# Minibinder design against a YgjP-like metallopeptidase domain

The target is a YgjP-like metallopeptidase domain-containing protein from Anaeromicrobium.

Target sequence: MILKYKDIQVNIFFKNRKTLKLEIVDKNQIKVTAPKKTSMNHIFNFIDKNEKWIYEKLSSPKYIKSILDENAKLLFFGEEFPVKIIAHKKEEVYIKDKMIIVNAKDKNEERIKSLLKEWYRYHTRKYIENRVKDFSHKLKLFPGSIRIKDVKTRWGSCSSKRNLNFNLRLAMAPREVIDYVIIHEMCHLVHLNHSKEFWGLVEKILPNYKKYKNHLKELGRNMLL

The site includes the target's D150–W155 loop, the C158–S160 strand, the H184–H194 segment and a helical stretch from K213 to L224. The binder is a helical protein of 63 residues.

Starting binder: MKPFLTKKELEKFLRNMGDFDEDEIELVLELYDEADEESQREMYEELLEDEREFKARKEERKQ

Co-folded model of the target and the binder:
Amino acid sequence: MILKYKDIQVNIFFKNRKTLKLEIVDKNQIKVTAPKKTSMNHIFNFIDKNEKWIYEKLSSPKYIKSILDENAKLLFFGEEFPVKIIAHKKEEVYIKDKMIIVNAKDKNEERIKSLLKEWYRYHTRKYIENRVKDFSHKLKLFPGSIRIKDVKTRWGSCSSKRNLNFNLRLAMAPREVIDYVIIHEMCHLVHLNHSKEFWGLVEKILPNYKKYKNHLKELGRNMLL
Amino acid sequence: MKPFLTKKELEKFLRNMGDFDEDEIELVLELYDEADEESQREMYEELLEDEREFKARKEERKQ
Repeated sequence: MILKYKDIQVNIFFKNRKTLKLEIVDKNQIKVTAPKKTSMNHIFNFIDKNEKWIYEKLSSPKYIKSILDENAKLLFFGEEFPVKIIAHKKEEVYIKDKMIIVNAKDKNEERIKSLLKEWYRYHTRKYIENRVKDFSHKLKLFPGSIRIKDVKTRWGSCSSKRNLNFNLRLAMAPREVIDYVIIHEMCHLVHLNHSKEFWGLVEKILPNYKKYKNHLKELGRNMLL
Repeated sequence: MKPFLTKKELEKFLRNMGDFDEDEIELVLELYDEADEESQREMYEELLEDEREFKARKEERKQ
């Protein structure tokens, strides 16, 4: 049985089982396996209850449409924005009318991605440099230089020379999640490893850090942009 | 050109390095599995640099 939930195609299968199961199948397509006597209202309620999780999985890099797609969306400080590409001689990226606007000379995907990365780098650097000043004062921890990098494997790191490195894509995350990454890397100025002492220091500074760490796992799929 | 590391070889590399926690390892492996060949090569080059930096930090702490 096939039905539609908002913009998602739902494939429903009835089997001998006690519980409902939800799987991501393909772009804009999910599979629900249900007990044989399950009502359609129960299935819709199950999907509705899991809606946030479904859209998070569908928006992963594996299922993300081309940035040239009219339905493309990107994160900026934890908020999701539709992306609009406009042919224009002056290339730039900005937010207007709750959209991320990309002015580009042509619809070259690699060039548009480059413009977006430059825009994310700018906002990430601006936010992090300001926040590191505040945290350095409060914590009496003084890093070397701050570097904003285009990397695919980490949100941040601390070098042997006390330089802090941050992923340019951090401006996709909510500010409190970025603050967690900053604190995490600053704690490496004190503790080399992810020891009990390291996490003890992180927790002392940010008691709810596990919430933000979990949010980073959900965002990690955007590193492939 | 040779294929870069398999996912299994990459997992062994990350665990032996010791700079990544379990959540970070899981994420890197997931991204590697989803990445195209060029991105996989870039990821491996990034991780080699991370290994060099971590070894340098480790040596400084021993002194």

Every structure and outcome here reflects a computational view of the interface, not a laboratory measurement. Each step mutates the baseline, the best design so far. Mutations are always in the binder, and residues numbered above 63 are always the target's.

## The target's 150s loop and nearby surface

Under the E46->I variant, interaction with the target is predicted to be strongly disfavoured. In binder helix 3, E46 packs against V151 and K152 and hydrogen-bonds to the backbone of K152 and T153, as well as to the T153 side chain. Isoleucine only rests against T153. The likely cost is leaving these polar groups without a partner.

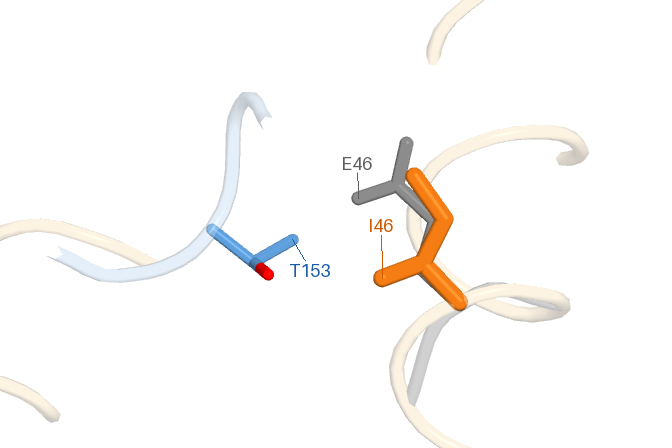
E46->I beside target T153, with the old side chain in gray, the new one in orange and target residues in blue. Each close-up shows one of several predicted models, with close polar atoms joined by dashes; the description keeps to bonds found in a majority of the models.

Predicted affinity following F20->M/D23->N turns out lower. In the binder loop, methionine lies against R154 as phenylalanine does. In helix 2, asparagine gives up the aspartate's salt bridges to K213 and K217, though it touches both and hydrogen-bonds to N214. Either the lost charge or the lost ring could be responsible.

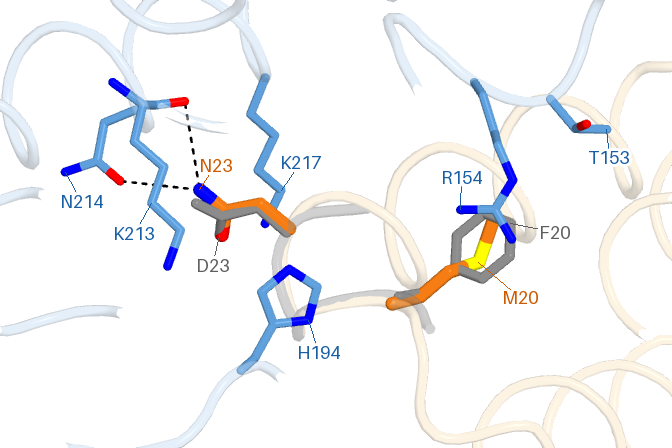
F20->M/D23->N with target R154, K213, N214 and K217.

## The target's 158–160 strand and the flanking contacts

Consider R57->W, which tends to worsen modelled binding sharply. R57, in helix 3, lies along C158, S159, S160 and L192 and hydrogen-bonds to the C158 backbone. Tryptophan touches S160, H188 and L192 but loses C158 and S159, and binder R61 stops packing against L192. The bulky double ring probably fits poorly along this strand.

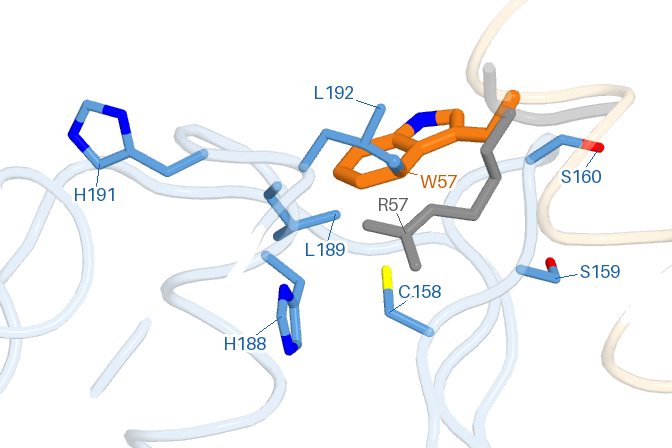
R57->W with target C158–S160, H188 and L192.

With D23->S/A56->I, the computed interaction is essentially unaffected. Serine replaces the salt bridges of D23 with a hydrogen bond to K213, while isoleucine in helix 3 settles against S160, which alanine hardly reaches. Either the charge at 23 is dispensable or the added packing offsets its loss.

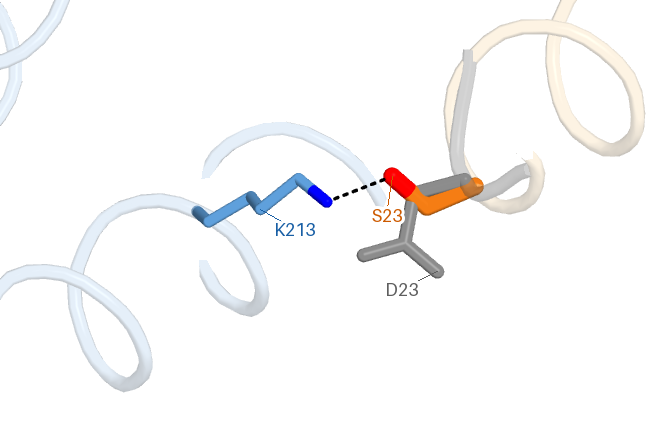
D23->S beside target K213.

Expected affinity after L31->T/A56->Y comes out lower. L31, in helix 2, makes hydrophobic contact with M223 and L224, whereas the shorter threonine only grazes K152. Tyrosine at 56 leans on S160. Lost hydrophobic packing is a plausible cause, but the tyrosine may also contribute.

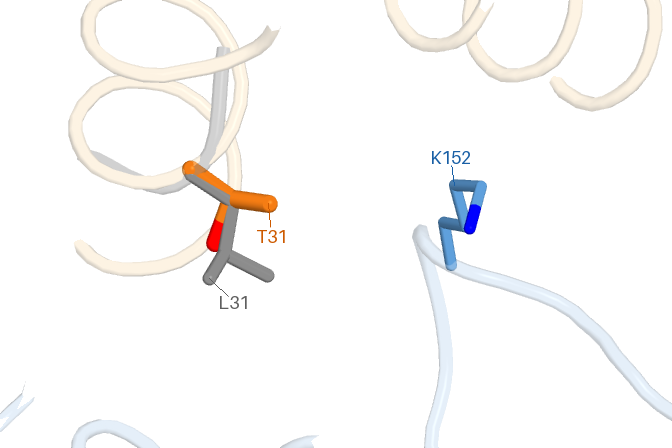
L31->T beside target K152.

Consider D19->S, which tends to leave predicted binding alone. This loop aspartate forms a salt bridge with R154 and a backbone hydrogen bond with H194. Serine hydrogen-bonds to R154 instead, and binder E24 picks up a salt bridge to that arginine, which may compensate.

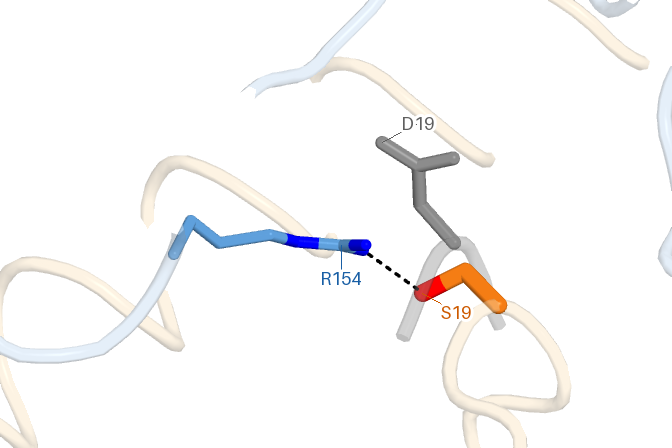
D19->S beside target R154.

Under E53->Q/R57->F, the modelled interaction is disfavoured. Glutamine in helix 3 loses the glutamate's hydrogen bond to the S160 backbone. Phenylalanine keeps the arginine's packing partners but cannot hydrogen-bond to C158, and binder R61 again loses its packing with L192. The two mutations share the outcome, and their effects cannot be separated.

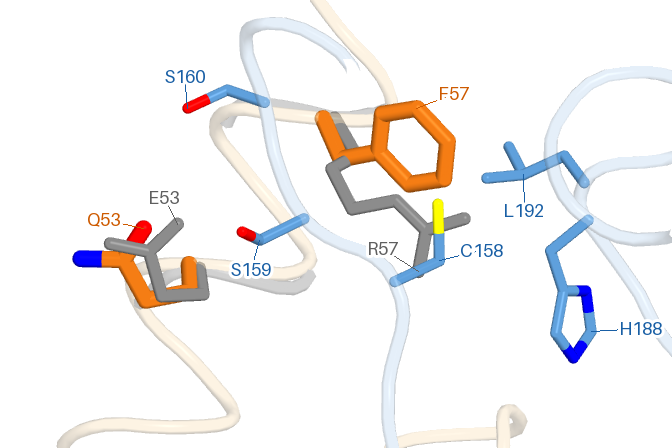
E53->Q/R57->F with target C158–S160, H188 and L192.

## Binder helix 3 and its neighbours

Predicted affinity following F54->Y/R61->F turns out higher. Tyrosine keeps the contact with L192, and its hydroxyl adds a hydrogen bond to N193. At the end of helix 3, phenylalanine trades the arginine's hydrogen bonds to the H188 and V190 backbone for packing against V190, H191 and L192. This largely nonpolar patch plausibly suits a ring, although neither mutation is tested alone. The pair becomes the baseline.

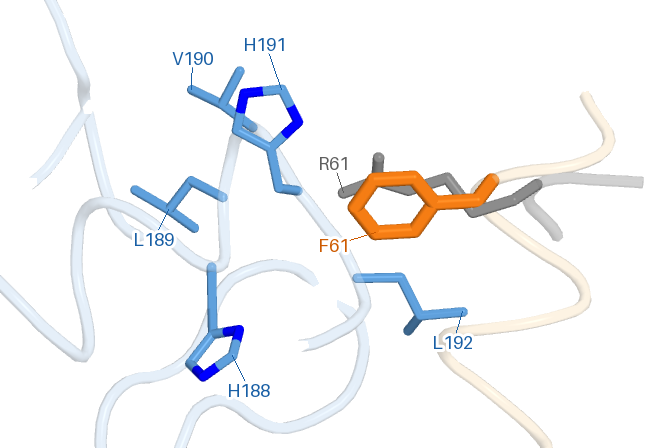
R61->F against target H188–L192.

Consider E34->H/R57->D, which tends to weaken computed binding greatly. In helix 2, E34 only brushes target K62, and histidine finds no stable partner. In this baseline R57 hydrogen-bonds to the backbone of both C158 and H188. Aspartate contacts only S159, S160 and K161, and the binder shifts on the target. Its short reach is the likelier cause, though it is not isolated.

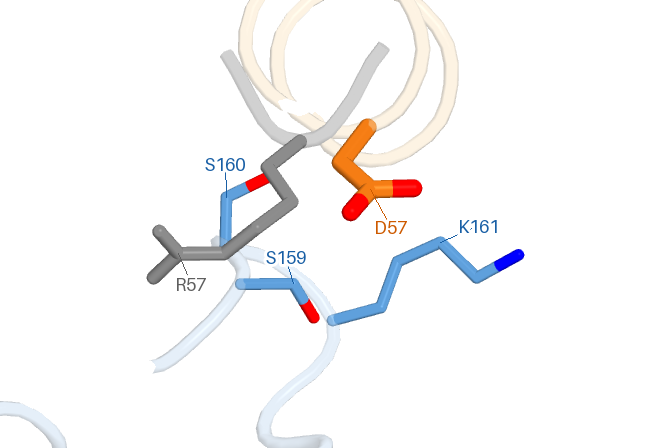
R57->D with target S159, S160 and K161.

Under the L31->K/R57->F variant, interaction is expected to be about the same. L31 makes only slight contact with K152 in this baseline, and lysine hydrogen-bonds to that residue's backbone. Phenylalanine loses the arginine's hydrogen bonds but still covers C158–S160 and L192. Packing at 57 may therefore suffice in this setting, or the lysine may make up the difference.

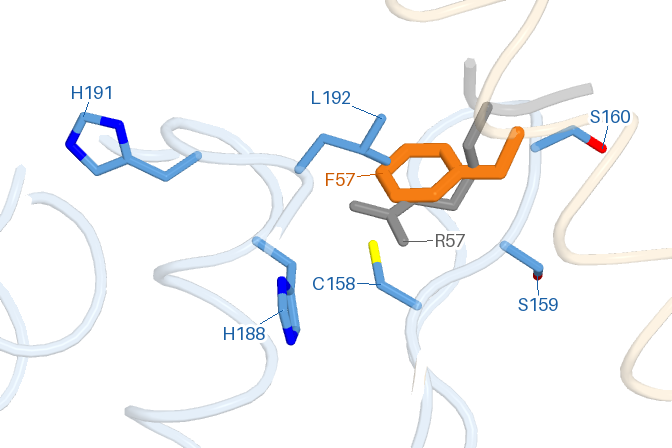
R57->F with target C158–S160, H188 and L192.

Modelled affinity after F20->G/E53->K is much lower. Glycine removes the ring that lies against R154 and probably loosens the binder loop. Lysine at 53 gives up the glutamate's packing with S159 and its hydrogen bonds to S160, and brings a positive charge near K149. Both changes could hurt.

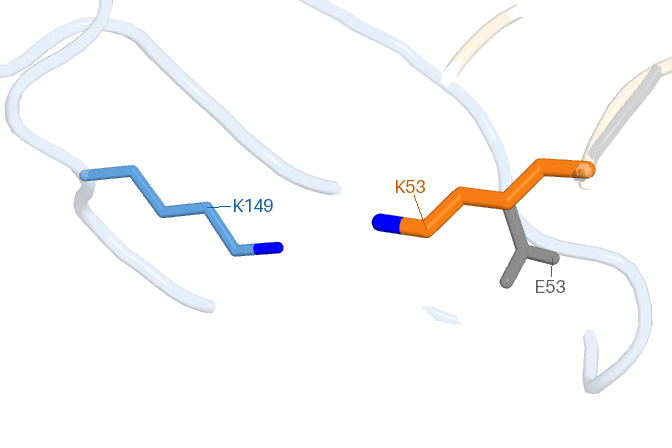
E53->K near target K149.

Consider E42->D/E46->Q, which leaves predicted binding about where it is. Aspartate in helix 3 keeps the salt bridge to K152 but not the packing. Glutamine loses the bonds to T153 yet still touches V151 and hydrogen-bonds to the K152 backbone. Set beside the isoleucine result, this suggests that position 46 needs hydrogen bonding more than charge.

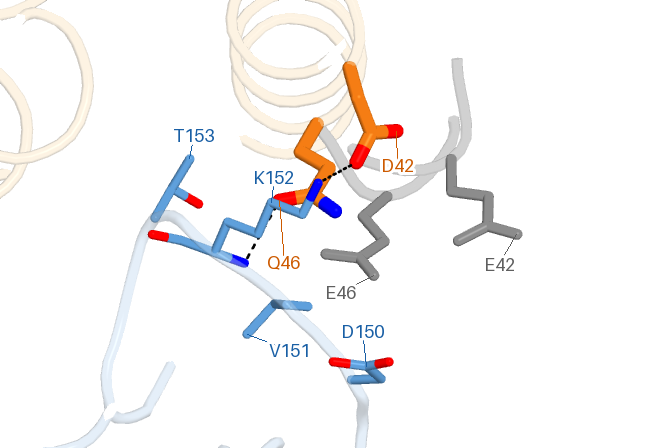
E42->D/E46->Q with target D150–T153.

With E24->R/R57->N, the computed interaction is heavily disfavoured. E24, in helix 2, has only marginal contacts, while arginine presses against R154 and puts like charges together. Asparagine at 57 hydrogen-bonds to the S160 backbone and touches L192, but loses C158, S159 and H188. Repulsion and shorter reach may both contribute.

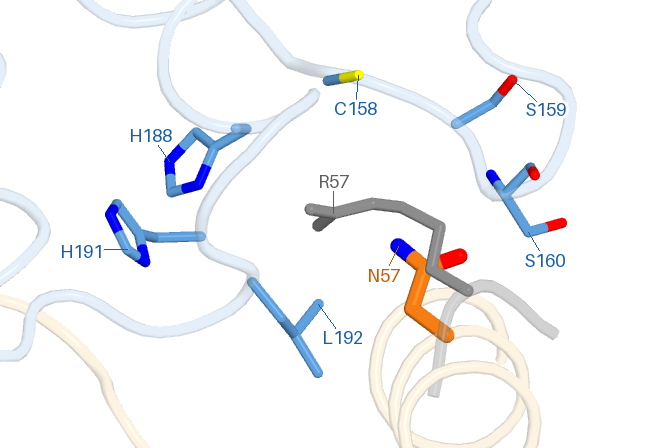
R57->N with target C158–S160, H188 and L192.

## Around R154, R221 and the rim

Predicted affinity following D50->S turns out higher. D50, in helix 3, forms a salt bridge with R154, which serine scarcely contacts. Elsewhere, binder D19 gains a backbone hydrogen bond to H194 and E34 pairs with R221, while E30 loses its packing with R221 and E53 its bonds to S160. These exchanges do not clearly explain the gain. S50 joins Y54 and F61 in the baseline.

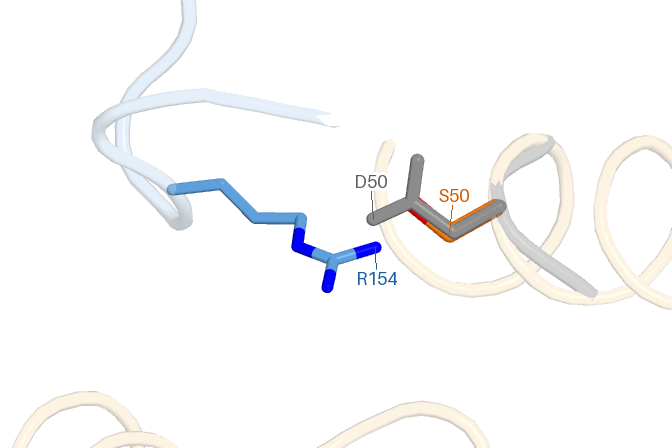
D50->S beside target R154.

Consider E30->F, which makes little difference to modelled binding. The glutamate in helix 2 hardly touches R221, whereas phenylalanine packs against it, as aromatic rings often do with arginine. Binder E34 loses its salt bridge to the same residue, so one contact may simply replace another.

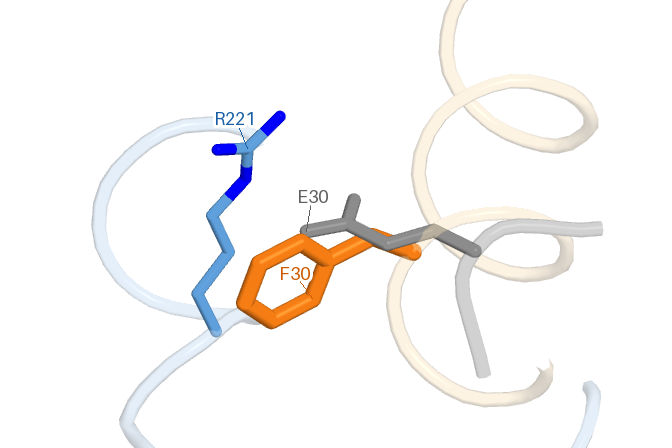
E30->F beside target R221.

Under K55->E, the predicted interaction is largely unaffected. Neither side chain at this helix 3 position has a lasting contact with the target, which probably explains why reversing the charge is tolerated. Elsewhere, R221 switches its contact from binder E34 to E30.

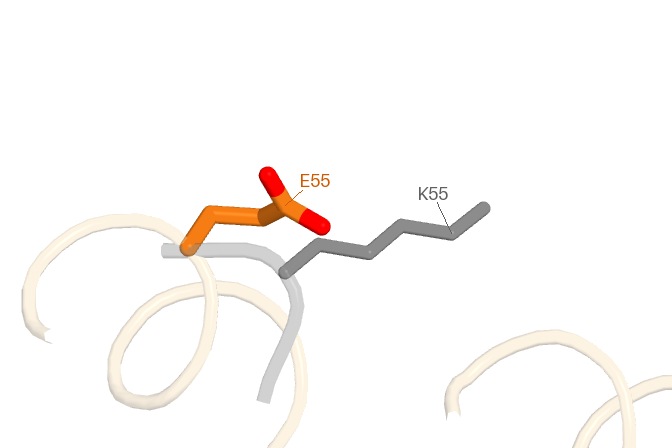
K55->E, with no target residue near enough to be drawn.

Expected affinity after R41->L is practically unchanged. The arginine in helix 3 only skims target T19, and leucine makes no persistent contact, so there seems to be little to gain or lose.

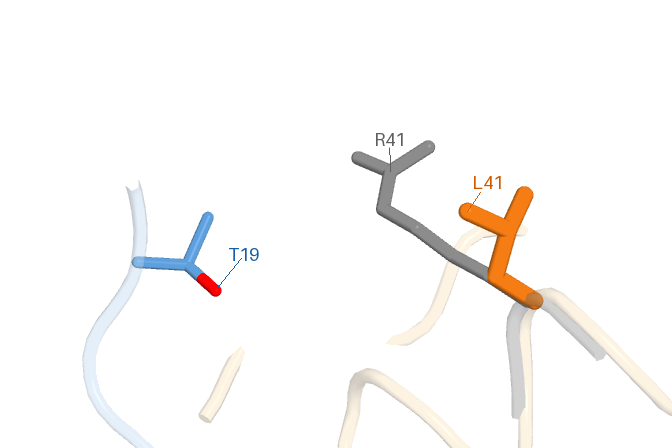
R41->L near target T19.

## The complete interface

The best design carries D50->S/F54->Y/R61->F. It is predicted to bind far better than the starting binder, and its interface is modelled with confidence.

Final binder: MKPFLTKKELEKFLRNMGDFDEDEIELVLELYDEADEESQREMYEELLESEREYKARKEEFKQ

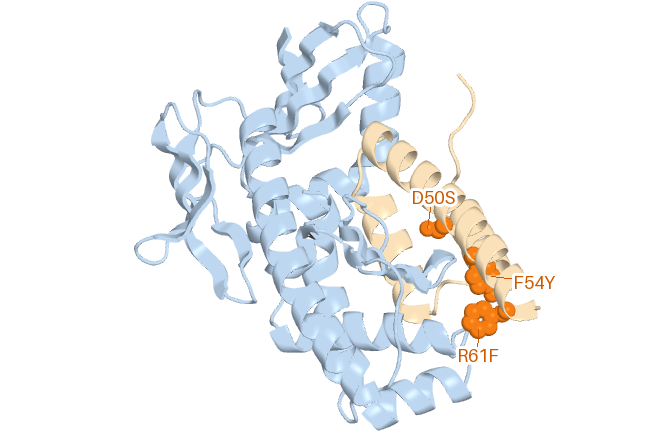
The final complex, with the target in pale blue, the binder in pale orange and the mutated side chains as orange spheres.

The predictions favour a binder whose helix 3 bridges the target's 150s loop, the 158–160 strand and the patch around L192. Position 46 does best with a hydrogen-bonding side chain facing K152 and T153, either glutamate or, in the pair tested, glutamine. Position 57 favours a side chain that lies along C158–S160 and reaches L192. Arginine does this, and phenylalanine is tolerated in one of its two pairings. Tyrosine at 54 and phenylalanine at 61 together suit V190–N193, and serine is preferred to aspartate at 50 despite the lost salt bridge.

Around this core, the final model places F20 against R154 and L31 against M223 and L224. Acidic residues at binder positions 19, 21, 23, 24, 26 and 42 meet the target's lysines and arginines, though not every salt bridge appears necessary. Positions 30, 41 and 55 tolerate the mutations tried.

The clearest predicted penalties come from isoleucine at 46 and tryptophan at 57. On the weaker evidence of paired mutations, the predictions also argue against short polar residues at 57, glycine at 20, and positive charges at 24 or 53, where they approach the target's R154 and K149.